# Walking a minibinder across ketohydroxyglutarate aldolase

The target is ketohydroxyglutarate aldolase from Candidatus Accumulibacter vicinus, and the stretch used here may be only one domain of it.

Target sequence: MNEDLLDAVIVTIDDQHLESIQTVADALTLAGMKVSGVLPTVGIISGSVARAAISTLKTVRGVAAVELDQEMRAIGSPRQQ

The binder is a minibinder of 66 residues, built from three helices.

Starting design: MSEEELKKEMKKLAKKFYKLVEEKKPNLPEEEVEALIKLMERYLEGKPSESMIIAVERAIKAIEKQ

The predicted pose of the binder on its target:
């Protein structure tokens, strides 16, 4: 996968999968996401993915939402303010 | 809900979250708390998100439950 074409995304997990969030993270990885962080209590999985694959991430079981990370300019970089 | 209303809600929840973190020493990994704070601040500076509101509400509930 070409990292120059990846967008940073934030994935929010539904209530039913909070305790099995790693299962959802594994499925997101199989769907093409490079997972960089998992916040199990709040139900967020962060990482990067090709823009065209974002709609696929939304179909993964346990995913409630997928949003573009608003600070993302360096794909795959853990840049935070 | 409008963007301004979402920002107001996020700001209100962020203040409550910060206060709880100071008062109750959350039984959550510090890395998760720090990551959530950074995410909330990014969304407050940029485009707000209903998903981020849900995430912060989950953190508040977890702290209040401990």
């Amino acid at each position: 996968m070409n990292e120059d074409l990846l967008d940073a995304v934030i994935v929010t997990i539904d209530d039913q999968h909070l305790e099995s969030i790693q299962t959802v993270a594994d499925a997101l990885t199989l769907a093409g996401m490079k997972v960089s962080g998992v916040l199990p209590t709040v139900g967020i999985i962060s990482g990067s993915v090709a823009r065209a694959a974002i709609s696929t991430l939304k179909t993964v079981r346990g995913v409630a939402a997928v949003e573009l990370d608003q600070e993302m300019r360096a794909i795959g970089s853990p840049r935070q303010q | 809900m409008s963007e301004e209303e979402l920002k107001k809600e996020m700001k209100k929840l962020a203040k409550k979250f910060y206060k709880l973190v100071e008062e109750k020493k959350p039984n959550l990994p510090e890395e998760e708390v720090e990551a959530l704070i950074k995410l909330m601040e990014r969304y407050l500076e940029g485009k707000p998100s209903e998903s981020m509101i849900i995430a912060v509400e989950r953190a508040i509930k977890a702290i209040e439950k401990q």

Helix 2, helix 3 and the loops beside them face the target. At one end, the binder's L28 and E32 meet the target's T41; E32 also hydrogen-bonds to the backbone of T41 and V42. In the middle, the binder's L39, M52 and A55 lie against a greasy patch that includes the target's I10, V42 and I44. At the other end, R42 pairs with the acidic D69 and E71, while S49 and S51 hydrogen-bond to E67. On helix 3, R58 reaches D15 and the backbone of I13 and V42.

Structures and binding changes alike are what a computational model predicts, not what anyone has observed. Each variant is compared with the parent, meaning the best design so far, and replaces it only if predicted to bind better.

1. The first variant carries L28K and E32L. Looking at this pair, the predicted binding verdict is strongly unfavorable, and the parent stays. L28 sits in the loop before helix 2, against the target's T41. E32, near the start of that helix, touches L39 and T41 and hydrogen-bonds to T41 and to the backbone of T41 and V42. The model finds no reliable placement for the variant, so its new contacts cannot be read. One plausible reason is that L32 has no polar group to replace E32's hydrogen bonds, but the two mutations cannot be separated.

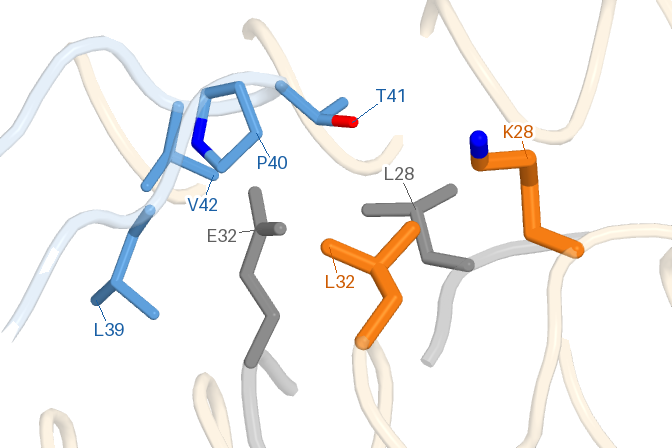
Close-up of L28K and E32L, with the old side chains gray, the new ones orange, and the target's L39, P40, T41 and V42 blue. Throughout, dashed lines are the polar contacts of just the one model drawn; only those that persist from model to model count as bonds in the text.

2. The next variant combines E32I with R58S. In the binder, when compared with the parent, these mutations produce much looser predicted binding, so the parent is kept. R58, on helix 3, forms a salt bridge with the target's D15, hydrogen-bonds to the backbone of I13 and V42, and lies along L18 and V42. Serine is short and uncharged, so it probably cannot do the same work. Isoleucine also removes the polar group at 32. Again the model gives no dependable pose, and the blame cannot be divided.

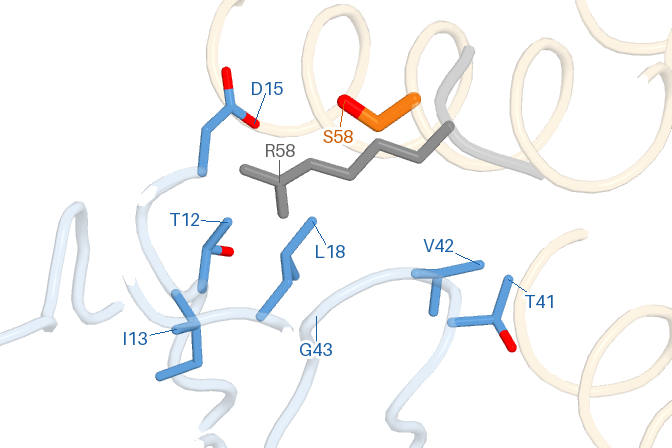
Close-up of R58S, with the variant laid onto the parent's pose and the target's T12, I13, D15, L18, T41, V42 and G43 drawn.

3. Here the mutation is L36F, on helix 2. Binding of the binder after L36F is predicted to be better than that of the parent, and the variant becomes the new parent. L36 only grazes the target's L39 and V42, whereas F36 settles firmly against V42. The larger aromatic side chain probably covers more of this greasy surface. The gain comes despite some losses nearby: L28 leaves T41, A35 leaves the target's L39, and E32 gives up its hydrogen bond to the backbone of V42.

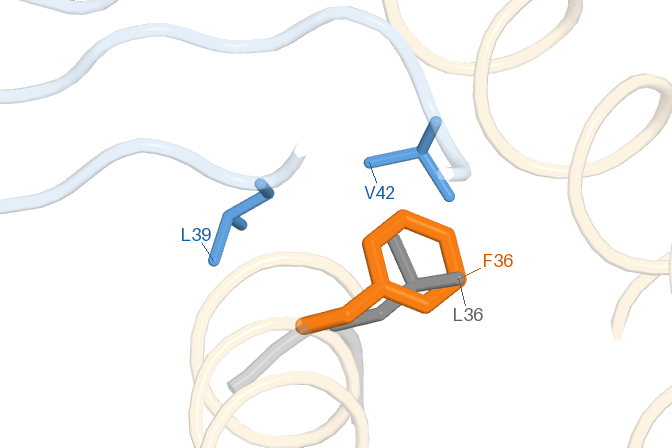
Close-up of L36F, with the target's L39 and V42 drawn.

4. This variant carries K47R, in the loop after helix 2. Once it is considered, binding of the binder to the target is expected to stay level with the parent, which is retained. K47 has no lasting contact with the target in this parent, and R47 makes only a marginal one with Q70. Both side chains are long and positively charged, so a small effect is unsurprising.

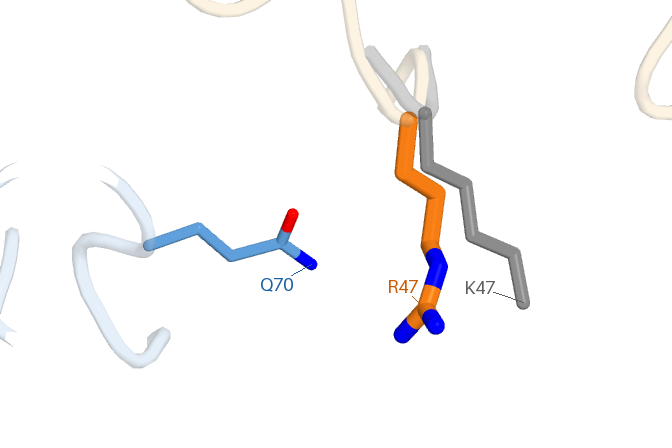
Close-up of K47R, with the target's Q70 drawn.

5. The mutation is E32M, alone this time. Affinity of the binder for the target following E32M, with the parent as reference, is predicted to decrease, and the parent stands. E32 touches the target's L39, P40 and T41 and hydrogen-bonds to T41, including its backbone. M32 keeps only the contact with L39. F36 gains a contact with that same L39, but this does not make up the difference. Methionine's side chain is greasy and offers little in place of glutamate's hydrogen bonds, which is the likely reason.

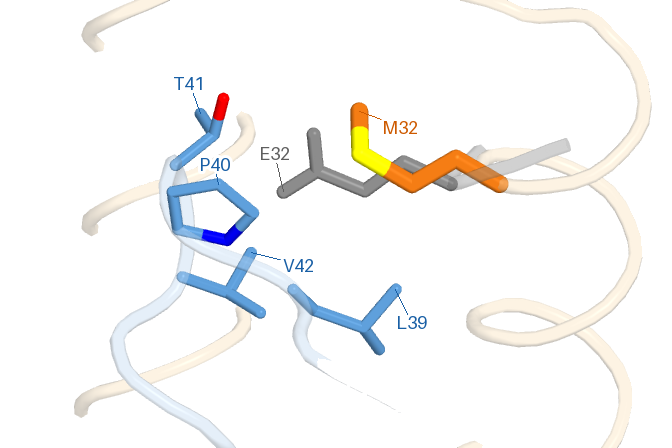
Close-up of E32M, with the target's L39, P40, T41 and V42 drawn.

6. Now E32M is joined by L39M. Under this pair, the interface with the target is predicted to become weaker, so the parent remains. The binder's position 39 lies mid-helix 2, against the target's I10 and I44, and M39 keeps both contacts. M32 touches the target's L39 and T41, and L28 regains T41, yet E32's hydrogen bonds are gone. Their loss is the likelier cause, given that E32M alone also weakens the predicted binding; the effect of L39M by itself is unknown.

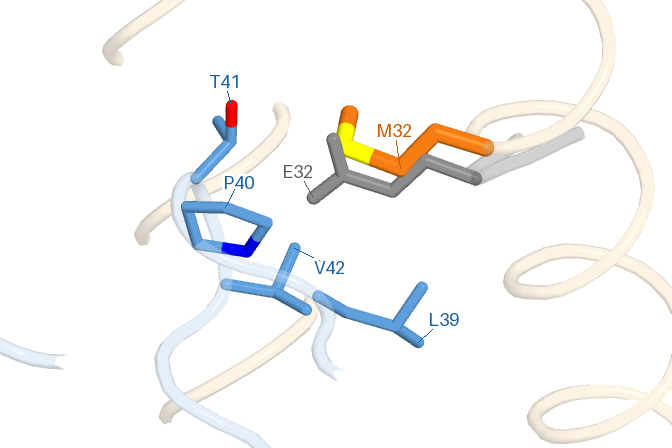
Close-up of E32M from the variant that also carries L39M, with the target's L39, P40, T41 and V42 drawn.

7. This variant pairs E32K with L39F. Looking at E32K and L39F, the predicted binding verdict is strongly unfavorable, and the parent is unchanged. At 32, lysine reverses the charge of a residue that hydrogen-bonds to T41; at 39, phenylalanine puts a bulkier ring where leucine rests on I10 and I44. Either change could disturb the fit. The model settles on no trustworthy pose, so neither can be singled out.

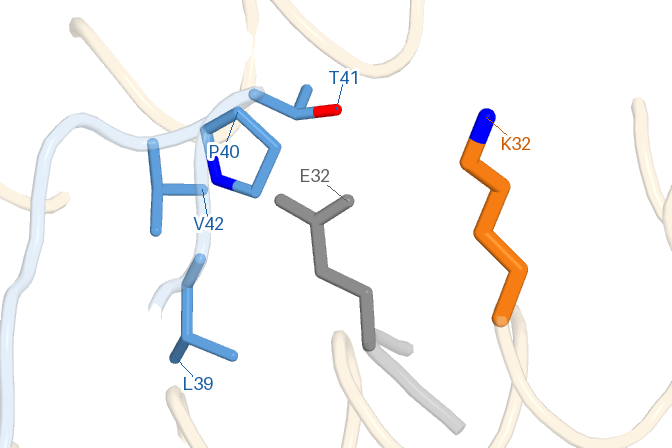
Close-up of E32K, with the variant laid onto the parent's pose and the target's L39, P40, T41 and V42 drawn.

8. Two helix 3 mutations come together, R58K and A62G. In the binder, when compared with the parent, they produce much looser predicted binding, and the parent is kept. R58 holds D15 by a salt bridge and the backbone of I13 and V42 by hydrogen bonds. Lysine keeps the positive charge but has fewer hydrogen-bonding groups, which may matter here. A62 makes only slight contact with T41, though glycine can also loosen a helix. Without a reliable pose, the two remain tangled.

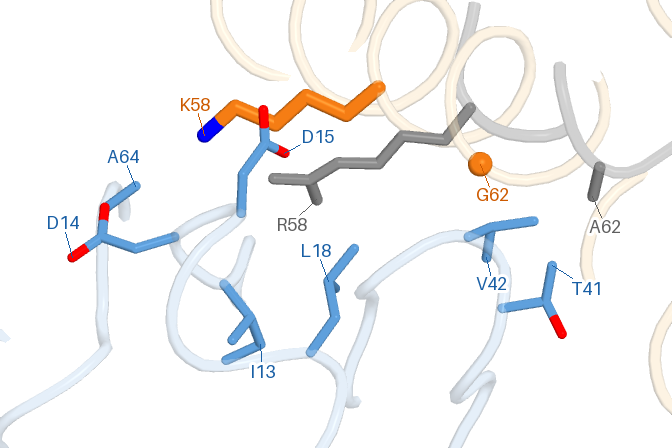
Close-up of R58K and A62G, with the target's I13, D14, D15, L18, T41, V42 and A64 drawn.

9. The mutation is L39I. Binding of the binder after L39I is predicted to be better than that of the parent, and this variant is carried forward. L39 touches the target's I10 and I44, while I39 keeps only I10. Around it, L28 returns to T41, A35 to the target's L39, and E32 regains its hydrogen bond to the backbone of V42; S51 loses its hydrogen bond to E67. Isoleucine is as greasy as leucine but differently shaped, so the benefit may come from how its neighbors settle rather than from its own contacts.

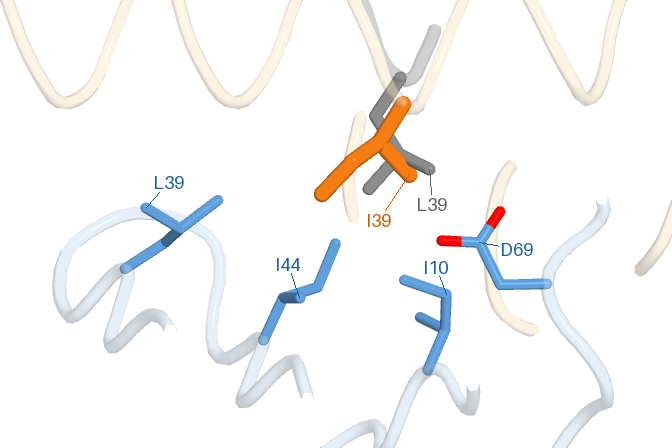
Close-up of L39I, with the target's I10, L39, I44 and D69 drawn.

10. This variant carries F36M and S49H. Once it is considered, binding of the binder to the target is expected to decrease greatly relative to the parent, which stays in place. M36 still rests on V42 but loses I44. In the loop before helix 3, S49's hydrogen bond to E67 gives way to simple contact by H49. Elsewhere, I39 leaves I10 and Y43 loses its hold on E67. Methionine lacks the aromatic ring of phenylalanine, a possible reason, but the histidine may contribute as much.

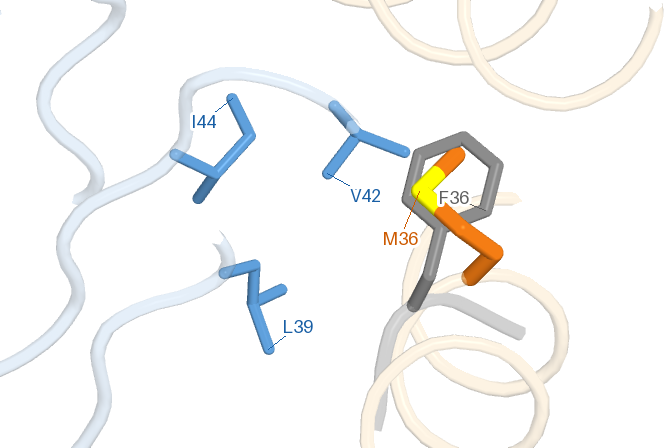
Close-up of F36M, with the target's L39, V42 and I44 drawn.

11. The pair here is E45R and S51A. Affinity of the binder for the target following these mutations, with the parent as reference, is predicted to increase, and the variant becomes the new parent. Near the end of helix 2, E45 has no lasting contact, whereas R45 forms a salt bridge with the target's E71. At the start of helix 3, A51 keeps S51's contact with T12. A positive charge facing an acidic residue is a reasonable explanation, though the pair was not split, so S51A may also contribute.

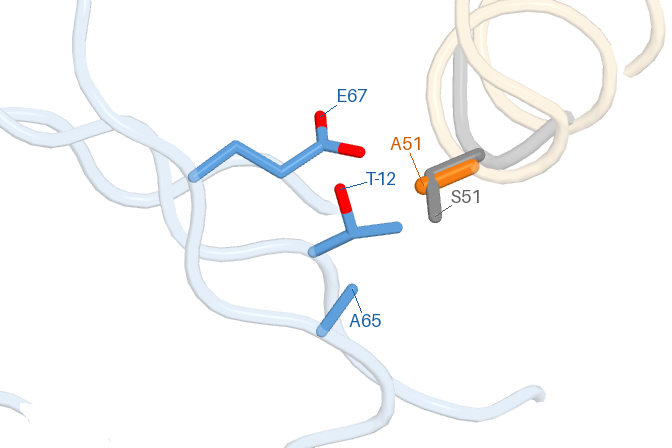
Close-up of S51A, with the target's T12, A65 and E67 drawn.

12. Now F36W is combined with A62N. Under these mutations, the interface with the target is predicted to become much weaker, and the parent holds. W36 still covers V42 and I44, and N62 makes only slight contact with L18 and T41, so the contacts at the mutated positions do not explain the drop. The damage shows elsewhere: R45 loses its salt bridge with E71, A51 leaves T12, and R58 leaves V42, although A59 gains V42. Which mutation causes this is unclear.

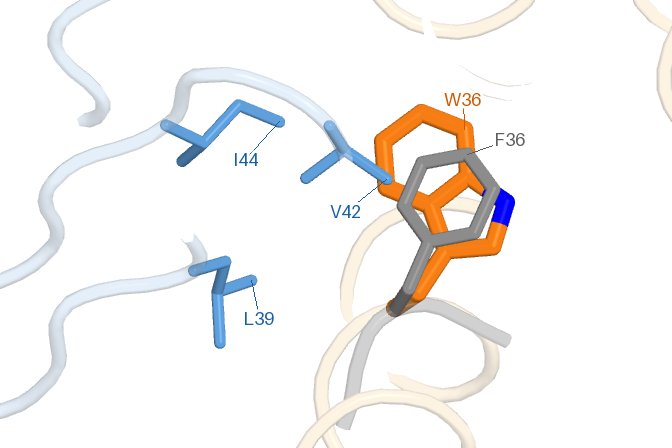
Close-up of F36W, with the target's L39, V42 and I44 drawn.

13. This variant joins E32Q with Y43S, both on helix 2. Looking at them, the predicted binding verdict is unfavorable, and the parent stays. Q32 keeps contact with the target's L39 but loses P40, T41 and the hydrogen bonds to T41. Y43 hydrogen-bonds to E67 and lies against it; S43 makes no lasting contact, probably because it is too small to reach. I39 gains I44, which is not enough to compensate. The two losses cannot be weighed separately.

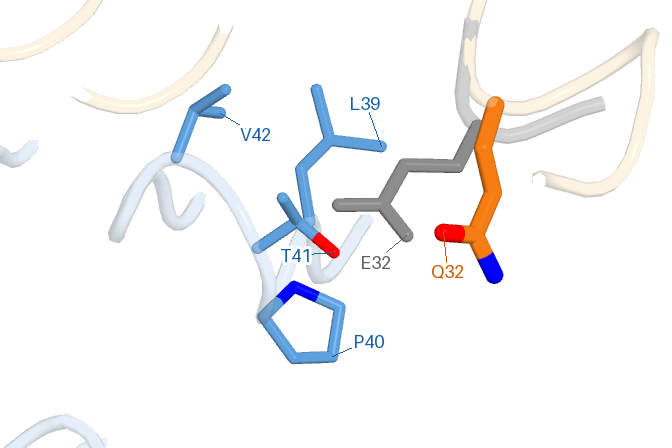
Close-up of E32Q, with the target's L39, P40, T41 and V42 drawn.

14. The mutation is R58Y, on its own. In the binder, when compared with the parent, R58Y produces looser predicted binding, so the parent remains. Y58 finds new neighbors in T12, D14, D15 and A64, but the salt bridge with D15 and the hydrogen bonds to the backbone of I13 and V42 disappear. Tyrosine carries no positive charge to pair with D15, the likely reason. Y43 gains hydrogen bonds to the backbone of L68 and Q70, while I39 leaves I10 and R45 loses E71.

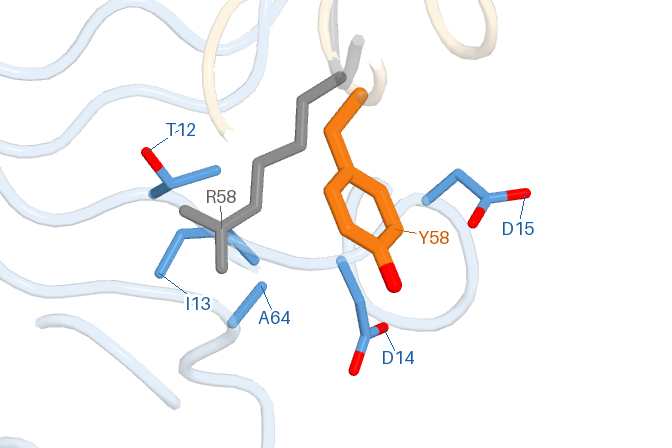
Close-up of R58Y, with the old binder laid onto the new pose and the target's T12, I13, D14, D15 and A64 drawn.

15. Here A35E is paired with K47R. Binding of the binder after these mutations is predicted to be on par with that of the parent, which is retained. On helix 2, E35 keeps A35's contact with the target's L39. In the loop, R47 forms a hydrogen bond to Q70 through its own backbone, where K47 makes only slight contact. That bond does not depend directly on the new side chain, and it brings no visible gain.

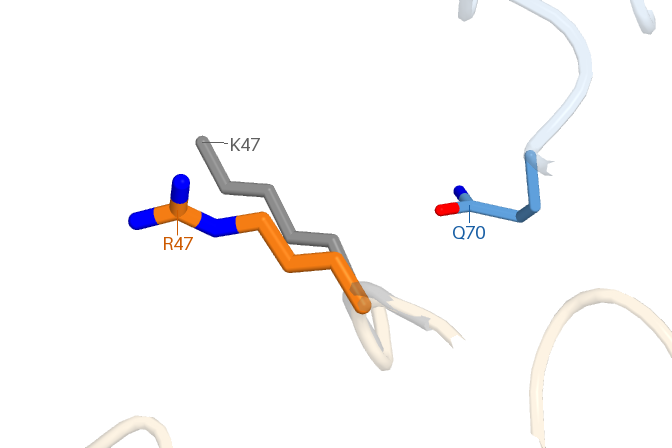
Close-up of K47R, with the target's Q70 drawn.

16. The mutation is E23K, on helix 1. Once it is considered, binding of the binder to the target is expected to stay level with the parent, and nothing is carried forward. Neither E23 nor K23 makes lasting contact with the target. Even a full reversal of charge probably matters little so far from the interface.

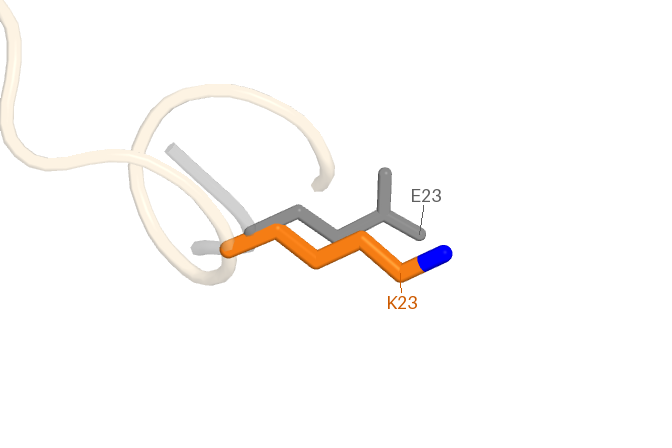
Close-up of E23K, with no target residue close enough to be drawn.

17. This variant carries K47R and Q66N. Affinity of the binder for the target following the pair, with the parent as reference, is predicted to decrease, and the parent stays. R47 has its backbone hydrogen bond to Q70 but now also lies against the target's R73, and two positive charges side by side tend to repel. Residue 66, at the binder's tail end, has no lasting contact before or after, so the contacts do not show what Q66N does.

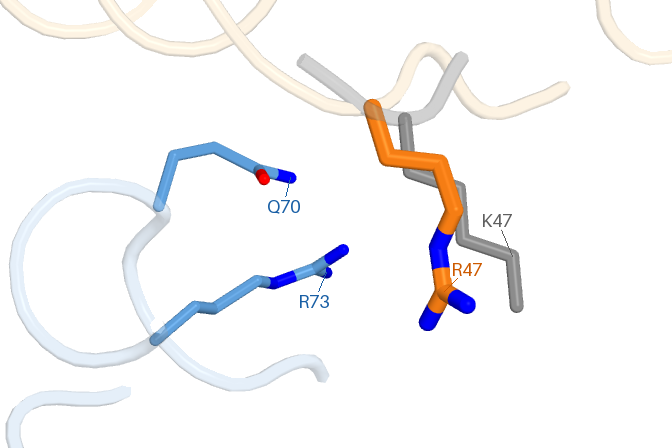
Close-up of K47R, with the target's Q70 and R73 drawn.

18. K47R is now made alone in the current parent. Under K47R, the interface with the target is predicted to become neither stronger nor weaker, and the parent is kept. R47 again gains the backbone hydrogen bond to Q70, but this time without the crowding against R73. The previous drop therefore seems to need Q66N, alone or in combination, though how it acts remains unexplained.

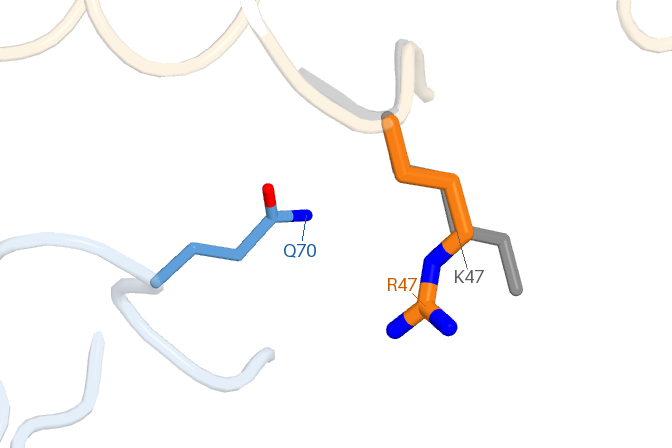
Close-up of K47R, with the target's Q70 drawn.

The best design overall is the parent that emerged from L36F, L39I and the pair E45R and S51A. It is predicted to bind far better than the starting design, and its modelled interface is confident.

Final design: MSEEELKKEMKKLAKKFYKLVEEKKPNLPEEEVEAFIKIMERYLRGKPSEAMIIAVERAIKAIEKQ

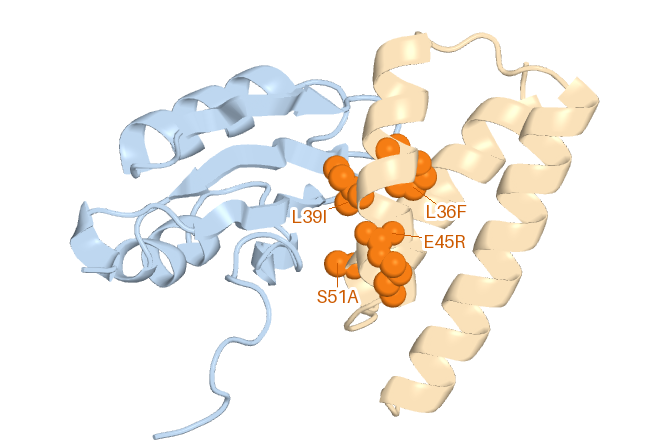
The whole final complex, with the target pale blue, the binder pale orange, and the side chains that differ from the start shown as orange spheres.

What does this target want from a binder? The predictions favor a greasy center flanked by well-placed polar and charged groups. At position 36, they favor phenylalanine against the target's V42 and I44: it beats leucine on its own, while methionine and tryptophan fared poorly only in company with other mutations. At 39, isoleucine against I10 is preferred to leucine; methionine and phenylalanine were never tried alone there.

At 32, the predictions favor keeping glutamate, which hydrogen-bonds to T41. Every replacement tried came with weaker predicted binding, though only methionine was tested alone. At 58, they favor arginine, which joins D15 to the backbone of I13 and V42. Tyrosine is worse by itself, and serine and lysine appeared only in losing pairs.

Toward the acidic edge formed by E67, D69 and E71, positive charge looks useful. R42 and R45 both form salt bridges there, though R45's benefit was never separated from that of A51. Y43 and S49 both hydrogen-bond to E67 and seem worth keeping, but their replacements were tested only in pairs. Position 47 tolerates lysine or arginine, and position 23 lies too far away to matter much.

The main things to avoid, then, are giving up the hydrogen bonds at 32 or the charged anchor at 58 for side chains that merely touch the surface. A new contact is not automatically a gain: Y58 makes several and is still predicted to bind less well.